The starting design is an antibody Fv set against a cupin domain-containing protein from Pseudonocardia sp.

Target: SGAASLHVARIAPGGTLGRHPTRQWQLFAVVEGAGWVAGPDDVRQPVEAGRAAVWKPGEEHSAGSDAGMLVVIAQSDLPPI

Starting design: VH: QVQLVQSGGGLVKPGGSLRLSCAASGFNISDSELSWIRQAPGKGLEWVSDIDGIIDKIEYADFVKGRLTISRDNVKNSMYLHMNSLRVEDTAVYYCARDLNRGDVWGQGTLVTVSA VL: EIVMTQSPGTLSLSPGETATLSCRASQMVLSSLLAWYQQRRGQAPRLLIYGASKRATDTPDRFRGSGSGTDFILTISRLEPEDFAVYYCQYASGKSVTFGQGTKLEIK

Computed backbone of the complex, before any changes:
Amino acid sequence: SGAASLHVARIAPGGTLGRHPTRQWQLFAVVEGAGWVAGPDDVRQPVEAGRAAVWKPGEEHSAGSDAGMLVVIAQSDLPPI
Amino acid sequence: QVQLVQSGGGLVKPGGSLRLSCAASGFNISDSELSWIRQAPGKGLEWVSDIDGIIDKIEYADFVKGRLTISRDNVKNSMYLHMNSLRVEDTAVYYCARDLNRGDVWGQGTLVTVSA
Amino acid sequence: EIVMTQSPGTLSLSPGETATLSCRASQMVLSSLLAWYQQRRGQAPRLLIYGASKRATDTPDRFRGSGSGTDFILTISRLEPEDFAVYYCQYASGKSVTFGQGTKLEIK
Repeated sequence: SGAASLHVARIAPGGTLGRHPTRQWQLFAVVEGAGWVAGPDDVRQPVEAGRAAVWKPGEEHSAGSDAGMLVVIAQSDLPPI
Repeated sequence: QVQLVQSGGGLVKPGGSLRLSCAASGFNISDSELSWIRQAPGKGLEWVSDIDGIIDKIEYADFVKGRLTISRDNVKNSMYLHMNSLRVEDTAVYYCARDLNRGDVWGQGTLVTVSA
Repeated sequence: EIVMTQSPGTLSLSPGETATLSCRASQMVLSSLLAWYQQRRGQAPRLLIYGASKRATDTPDRFRGSGSGTDFILTISRLEPEDFAVYYCQYASGKSVTFGQGTKLEIK
């Protein structure tokens, strides 16, 4: 298998995560709050607690939240389930 | 405009220390992956380390072995390479760059010379 | 560990000709993570191609990237004087970044 990592991040109210590619498969799971995510097409889609986005290696992605959100980010060389 | 401006290089004796700086403007380093790449005289590009601004994930090339460490200061919007126990083979131009798979922004390079 | 091997080491051509530069990976790699850079003498590297075949902003259409798996090609048609430089392929995985050793494109 490949290397894997797990991170917890808080996106502050009005905060955004700028567009950048991922080098690994990335799971972006919302634990608390709500916001939006965007993939390679830069089209924002709403996301809330209990939901997640998955990005493939090389995909550009971004995210943000007006009210703030707590997320878990998992990265792996292998696709999540 | 979006740019990376480097400083901090110079001449140092083996075993010495140096701190390289990479200051960003036109974007927030907390939103980006930033990397250090070096190039020894007459040689190719060699990746040194990177830091993911969102999750503070840091990776180093195996040759670094704790002698070079990366850090950042979000208030100053700057990344640093702390160089310790320097060796002659560390002599190189050191570049900082943003998002290497899409390496669209590079600093101008900073020469580090390690010589007895 | 993935090794990126470029060939030829040096390529001597005249303006107007077509250059073909090769980059071979030691094992299968994802095309989405393969990039090509140009480095002119005395300058920092500049992104030309990402995702193996997609042109970066301001990359002229005479630069074409192709290939997949282990074999990648950069083709430069109708060489201009400013194209004589060193070219590097790069692969970035989740844990490390690897550059090829470079191909120097020099004027004949």

Numbering runs sequentially along each chain rather than following an antibody scheme. The Fv surrounds a target loop bearing Arg23, which forms salt bridges with heavy Glu33 and Asp50 and rests against light Leu33 and Ala92. Heavy Ile54 and Ile55 cover strands at target Leu17, His20, His7 and Ile73, while CDR-H3 meets target Pro21 and CDR-L1 meets target Pro57.

All structures and binding effects here are computed and would need testing in the laboratory. Each variant is made from, and compared with, the best design so far, called the template.

## Heavy 99

With heavy Asp99→Asn in CDR-H3, the modelled interface is essentially unchanged. Both side chains lie against target Pro21, suggesting that the charge matters little in this setting. The template keeps Asp99.

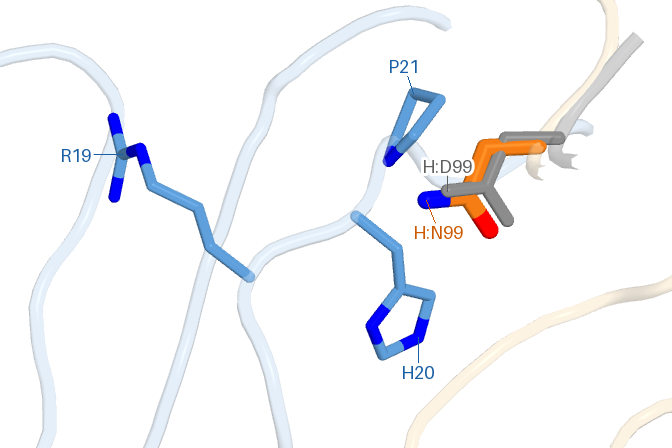
Heavy Asp99→Asn near target Arg19, His20 and Pro21, with the old side chain gray, the new one orange and the target blue. Dashes in these pictures mark polar contacts in a single prediction; some don't hold up in repeat predictions, and the text doesn't count them.

## Heavy 31, 52 and 53

Heavy Asp31→Gly, Asp52→Glu and Gly53→Pro together improve the modelled interface. In CDR-H1, Gly31 replaces packing against target Gly18 with a hydrogen bond between backbones. In CDR-H2, the longer Glu52 hydrogen-bonds to target Gln75, which aspartate only grazed, and Pro53 lays its ring against target Leu17, where glycine had no lasting contact.

Any of these could outweigh the packing lost elsewhere, such as that between heavy Ile54 and target His20. All three mutations enter the template.

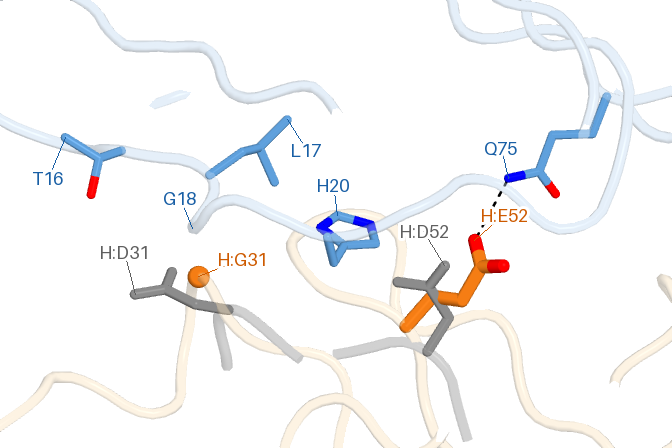
Heavy Asp31→Gly and Asp52→Glu with target Leu17, Gly18, His20 and Gln75.

## Light 32

Light Ser32→Tyr in CDR-L1 makes the modelled interface deteriorate. Tyrosine touches target Gly58 just as serine does, so the ring finds no new partner and may be awkward to accommodate. Serine stays.

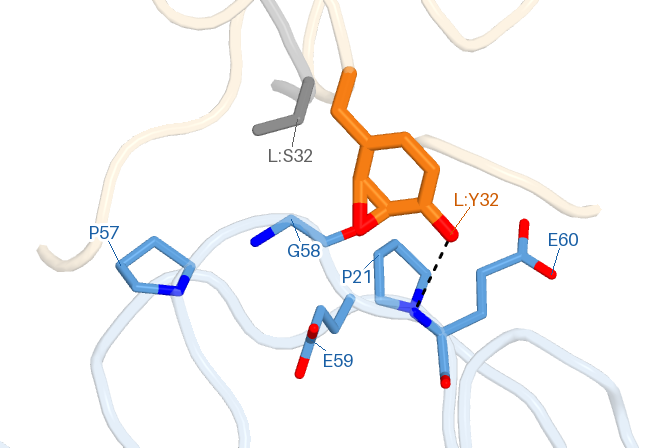
Light Ser32→Tyr beside target Pro57, Gly58 and Glu59.

## Heavy 57 and light 33

When heavy Lys57→Leu is combined with light Leu33→Gln, the modelled interface deteriorates sharply. The variant cannot be placed reliably on the target, so only the old contacts offer clues. Leucine cannot reproduce the lysine side chain's hydrogen bonds to target Gln24 and Gln75, and glutamine puts a polar group where leucine lay against target Gly58. Either could be responsible, and both are discarded.

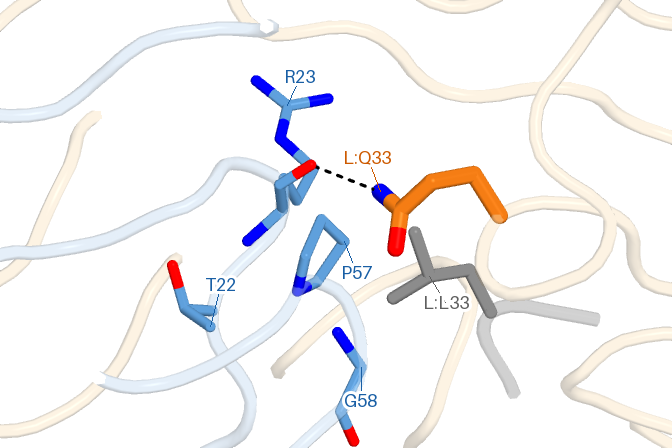
Light Leu33→Gln with target Arg23, Pro57 and Gly58.

## Heavy 33

The modelled interface improves with heavy Glu33→Met in CDR-H1. A salt bridge to target Arg23 gives way to packing against target His20. Burying a carboxylate means stripping away its water, so a flexible nonpolar side chain may be the better bargain even at the price of an ion pair. Met33 joins the template.

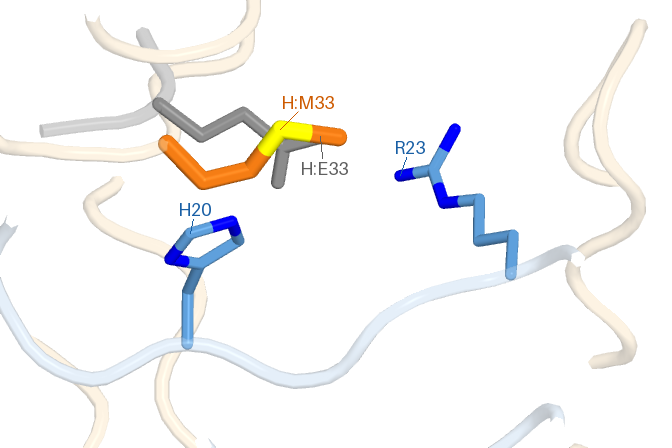
Heavy Glu33→Met near target His20 and Arg23.

## Heavy 33, light 92 and 95

Heavy Met33→Asp, light Ala92→Asp and light Lys95→Val cause a large deterioration of the modelled interface, and no dependable binding arrangement emerges. In the template, the methionine meets target His20, the alanine meets target Arg23, and the lysine only brushes target Ala3. Putting charges at the two packing sites is a plausible cause, though the effects cannot be separated. None is kept.

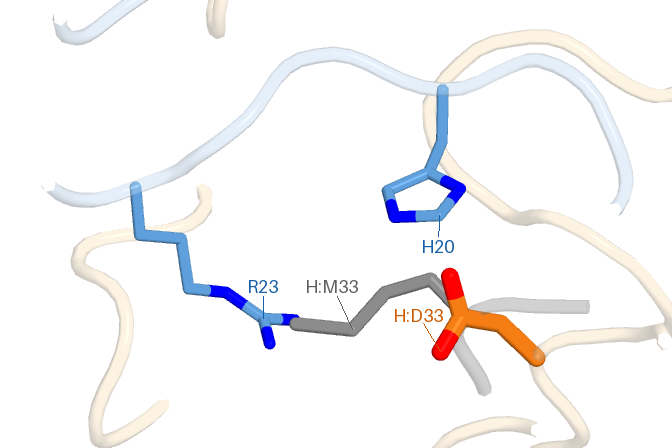
Heavy Met33→Asp with target His20 and Arg23.

## Light 95

Light Lys95→Tyr in CDR-L3 leaves the modelled interface about level. Where lysine hardly reached the target, tyrosine hydrogen-bonds to target Gln24 and Asp77 and leans on the latter. These bonds may merely replace ones made with water. The template retains lysine.

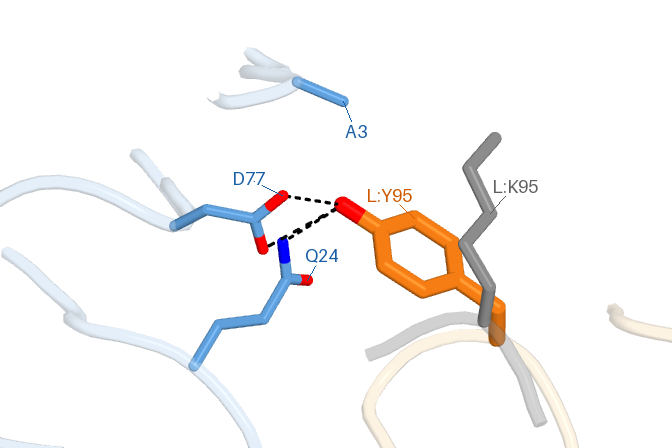
Light Lys95→Tyr beside target Ala3, Gln24 and Asp77.

## Heavy 99 and 100

Pairing heavy Asp99→Ile with Leu100→Asn in CDR-H3 improves the modelled interface. Ile99 stays against target Pro21 but lacks the salt bridge that aspartate makes to target Arg23 in this template. Asn100, like leucine, contacts target Arg19, and heavy Arg102 now settles against that residue too.

Isoleucine may better suit the nonpolar proline ring, and asparagine the polar arginine. The credit belongs to the pair, and both are carried forward.

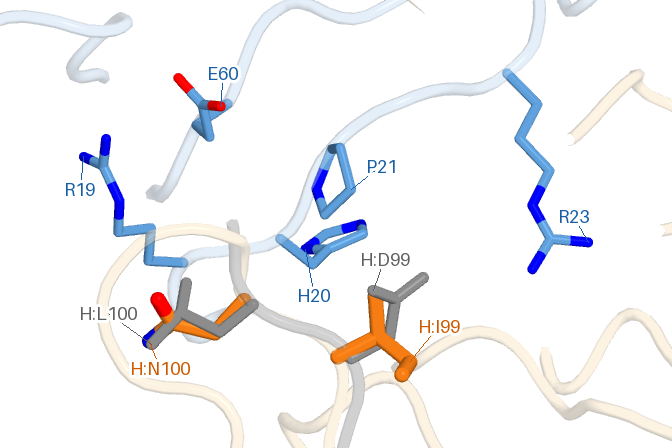
Heavy Asp99→Ile and Leu100→Asn with target Arg19, Pro21 and Arg23.

## Heavy 33 and 54

With heavy Met33→Trp and Ile54→His, the modelled interface deteriorates markedly. Tryptophan keeps methionine's current partners, target His20 and Arg23, while His54 leaves target Leu17 for Ile11. Heavy Ile99 also loses touch with target Pro21. The bulky indole may displace its neighbours, or the lost nonpolar contact at position 54 may matter more. The template stands.

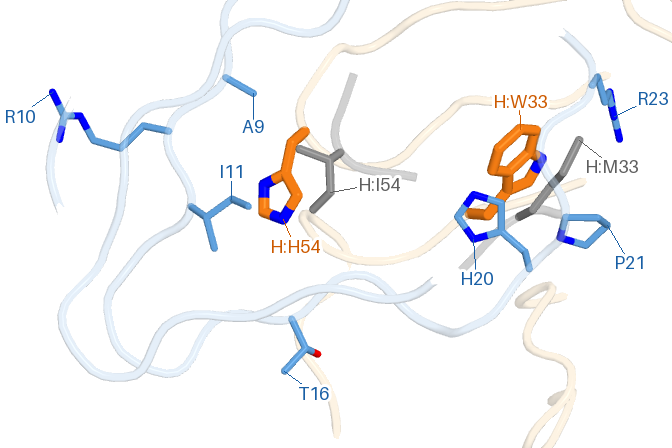
Heavy Met33→Trp and Ile54→His among target Ile11, His20, Pro21 and Arg23.

## Light 33 and 94

A steep deterioration of the modelled interface follows light Leu33→Ile and Gly94→Met. Isoleucine preserves the contact with target Pro57, and methionine reaches target Ala3, Gln24 and Asp77 from a position that was scarcely engaged. These contacts do not explain the loss, although CDR-L3 may need glycine's backbone freedom, or the branched isoleucine may fit poorly. Neither is adopted.

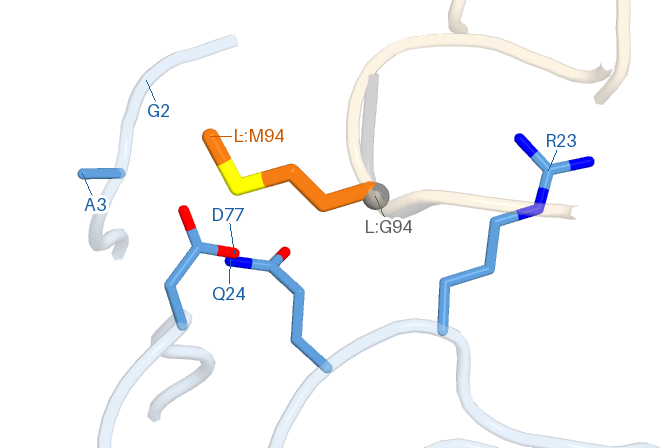
Light Gly94→Met near target Ala3, Gln24 and Asp77.

## Light 92, 93 and 97

This variant carries light Ala92→Val, Ser93→Asp and Val97→Gly in CDR-L3, and its modelled interface deteriorates. Val92 still lies against target Arg23, Asp93 gains a backbone hydrogen bond to it, and position 97 remains marginal. Other contacts appear as well, but heavy Asn100 loses its packing against target Arg19. That loss, or a loop loosened by glycine, might outweigh the gains. All three are dropped.

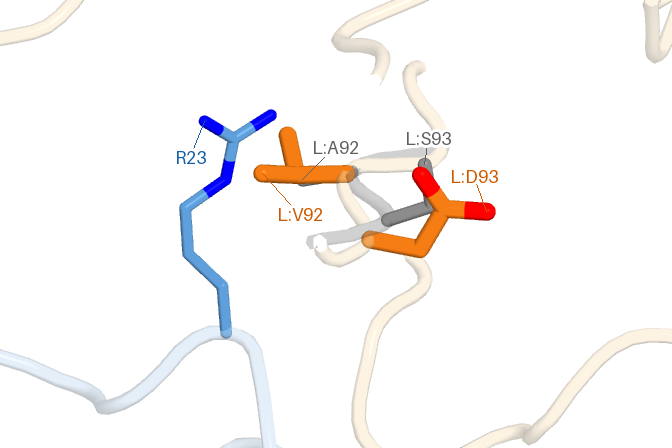
Light Ala92→Val and Ser93→Asp beside target Arg23.

## Heavy 103

Heavy Gly103→Asp in CDR-H3 improves the modelled interface. Neither residue makes a persistent contact with the target, but light Tyr50 now rests against target Glu60, and the backbone of light Ser93 hydrogen-bonds to target Arg23. The effect is probably indirect, perhaps through a steadier loop. Asp103 becomes part of the template.

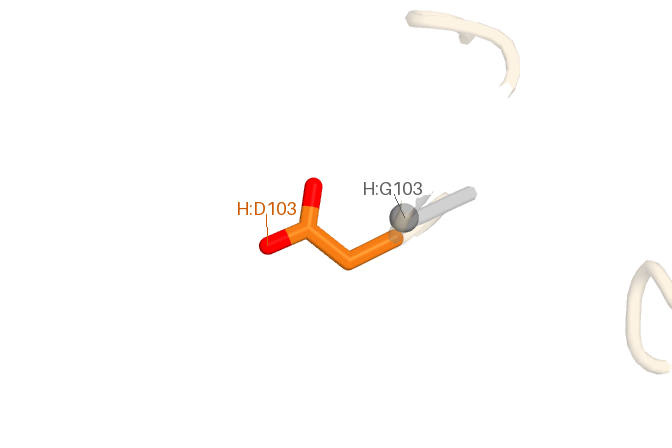
Heavy Gly103→Asp, with no target residue near enough to be drawn.

## Phenylalanine at light 50

The modelled interface holds steady under light Tyr50→Phe, a framework mutation. Either ring lies against target Glu60, so the hydroxyl appears dispensable. Tyrosine remains.

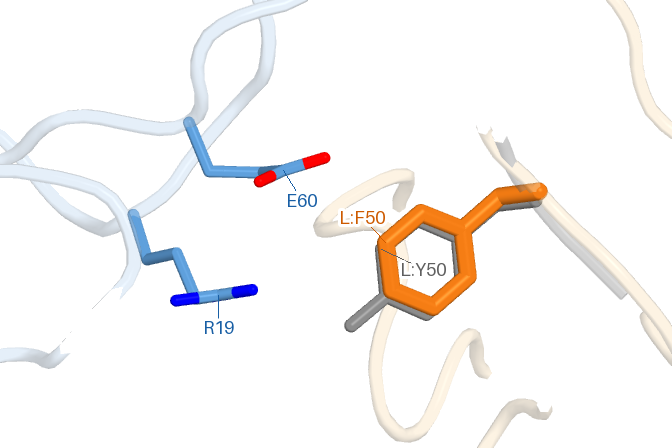
Light Tyr50→Phe with target Arg19 and Glu60.

## Light 95 revisited

Repeated on the current template, light Lys95→Tyr makes no appreciable difference to the modelled interface. Lysine has no regular partner here, whereas tyrosine again hydrogen-bonds to target Gln24 and Asp77. Heavy Met33 gains packing, but light Ser93 loses its bond to target Arg23, so the changes may cancel. The mutation is not retained.

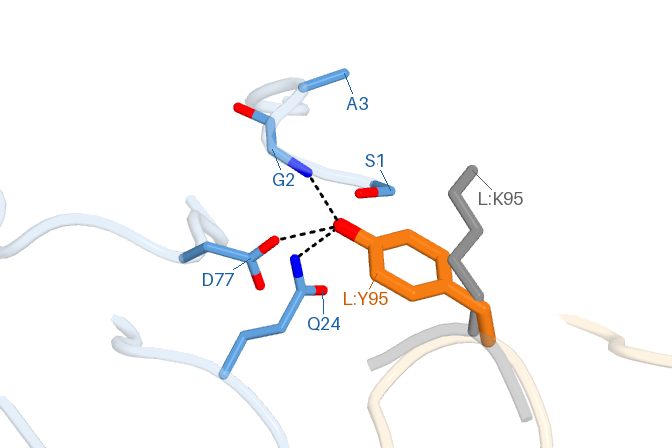
Light Lys95→Tyr with target Ala3, Gln24 and Asp77.

## Alanine at light 50

After light Tyr50→Ala, the modelled interface is much the same. The contact with target Glu60 disappears, heavy Met33 picks up target Pro21, and light Lys54 comes near the similarly charged target Arg19. The ring itself therefore seems to contribute little overall. The template is unchanged.

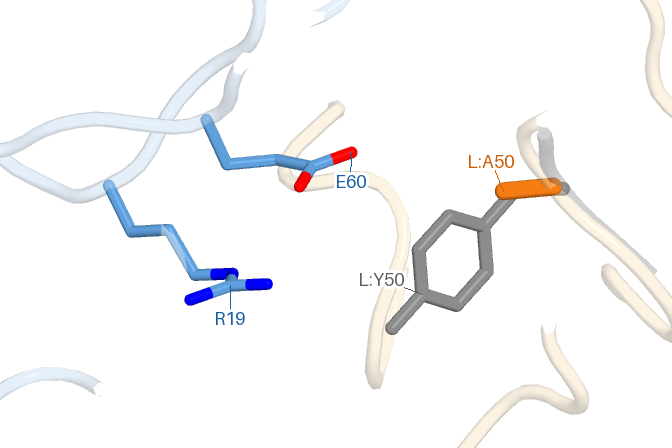
Light Tyr50→Ala near target Arg19 and Glu60.

## The resulting design

The best design is the template established by heavy Gly103→Asp, and its predicted interface is far better than the starting one. It also carries heavy Asp31→Gly, Glu33→Met, Asp52→Glu, Gly53→Pro, Asp99→Ile and Leu100→Asn, with the original light chain.

Final design: VH: QVQLVQSGGGLVKPGGSLRLSCAASGFNISGSMLSWIRQAPGKGLEWVSDIEPIIDKIEYADFVKGRLTISRDNVKNSMYLHMNSLRVEDTAVYYCARINNRDDVWGQGTLVTVSA VL: EIVMTQSPGTLSLSPGETATLSCRASQMVLSSLLAWYQQRRGQAPRLLIYGASKRATDTPDRFRGSGSGTDFILTISRLEPEDFAVYYCQYASGKSVTFGQGTKLEIK

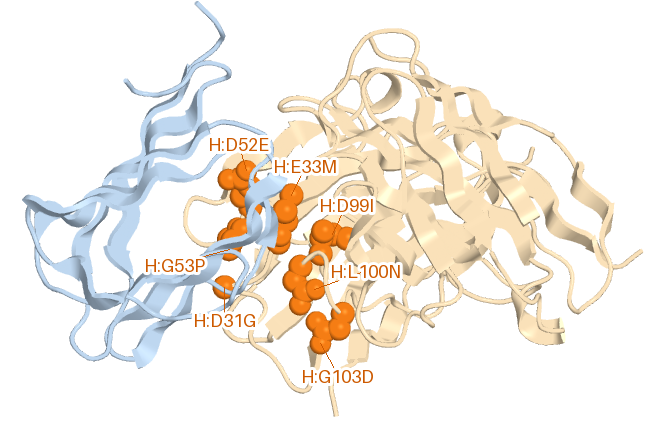
The final complex, with the target pale blue, the binder pale orange and the side chains that differ from the start as orange spheres.

Against this target, the predictions favor moderately sized nonpolar side chains over the strands: heavy Met33 on target His20, heavy Pro53 and Ile54 on target Leu17, heavy Ile55 on target His7 and Ile73, and heavy Ile99 on target Pro21. Target Arg23 is held by a salt bridge from heavy Asp50, packing from light Leu33 and Ala92, and the backbone of light Ser93.

Around this core, they favor polar partners: heavy Glu52 and Lys57 for target Gln75, heavy Asn100 for target Arg19, heavy Asn101 for target Glu60, and heavy Arg102 for target Asp42. Heavy Gly31 bonds to the target backbone, and heavy Asp103 appears to help without touching it.

The predictions disfavor tyrosine at light 32. Less certainly, because these mutations came in groups, they argue against aspartate or tryptophan at heavy 33, larger residues at light 92 and 94, and replacing heavy Ile54, heavy Lys57 or light Leu33. Extra contacts around target Asp77 bring no predicted gain.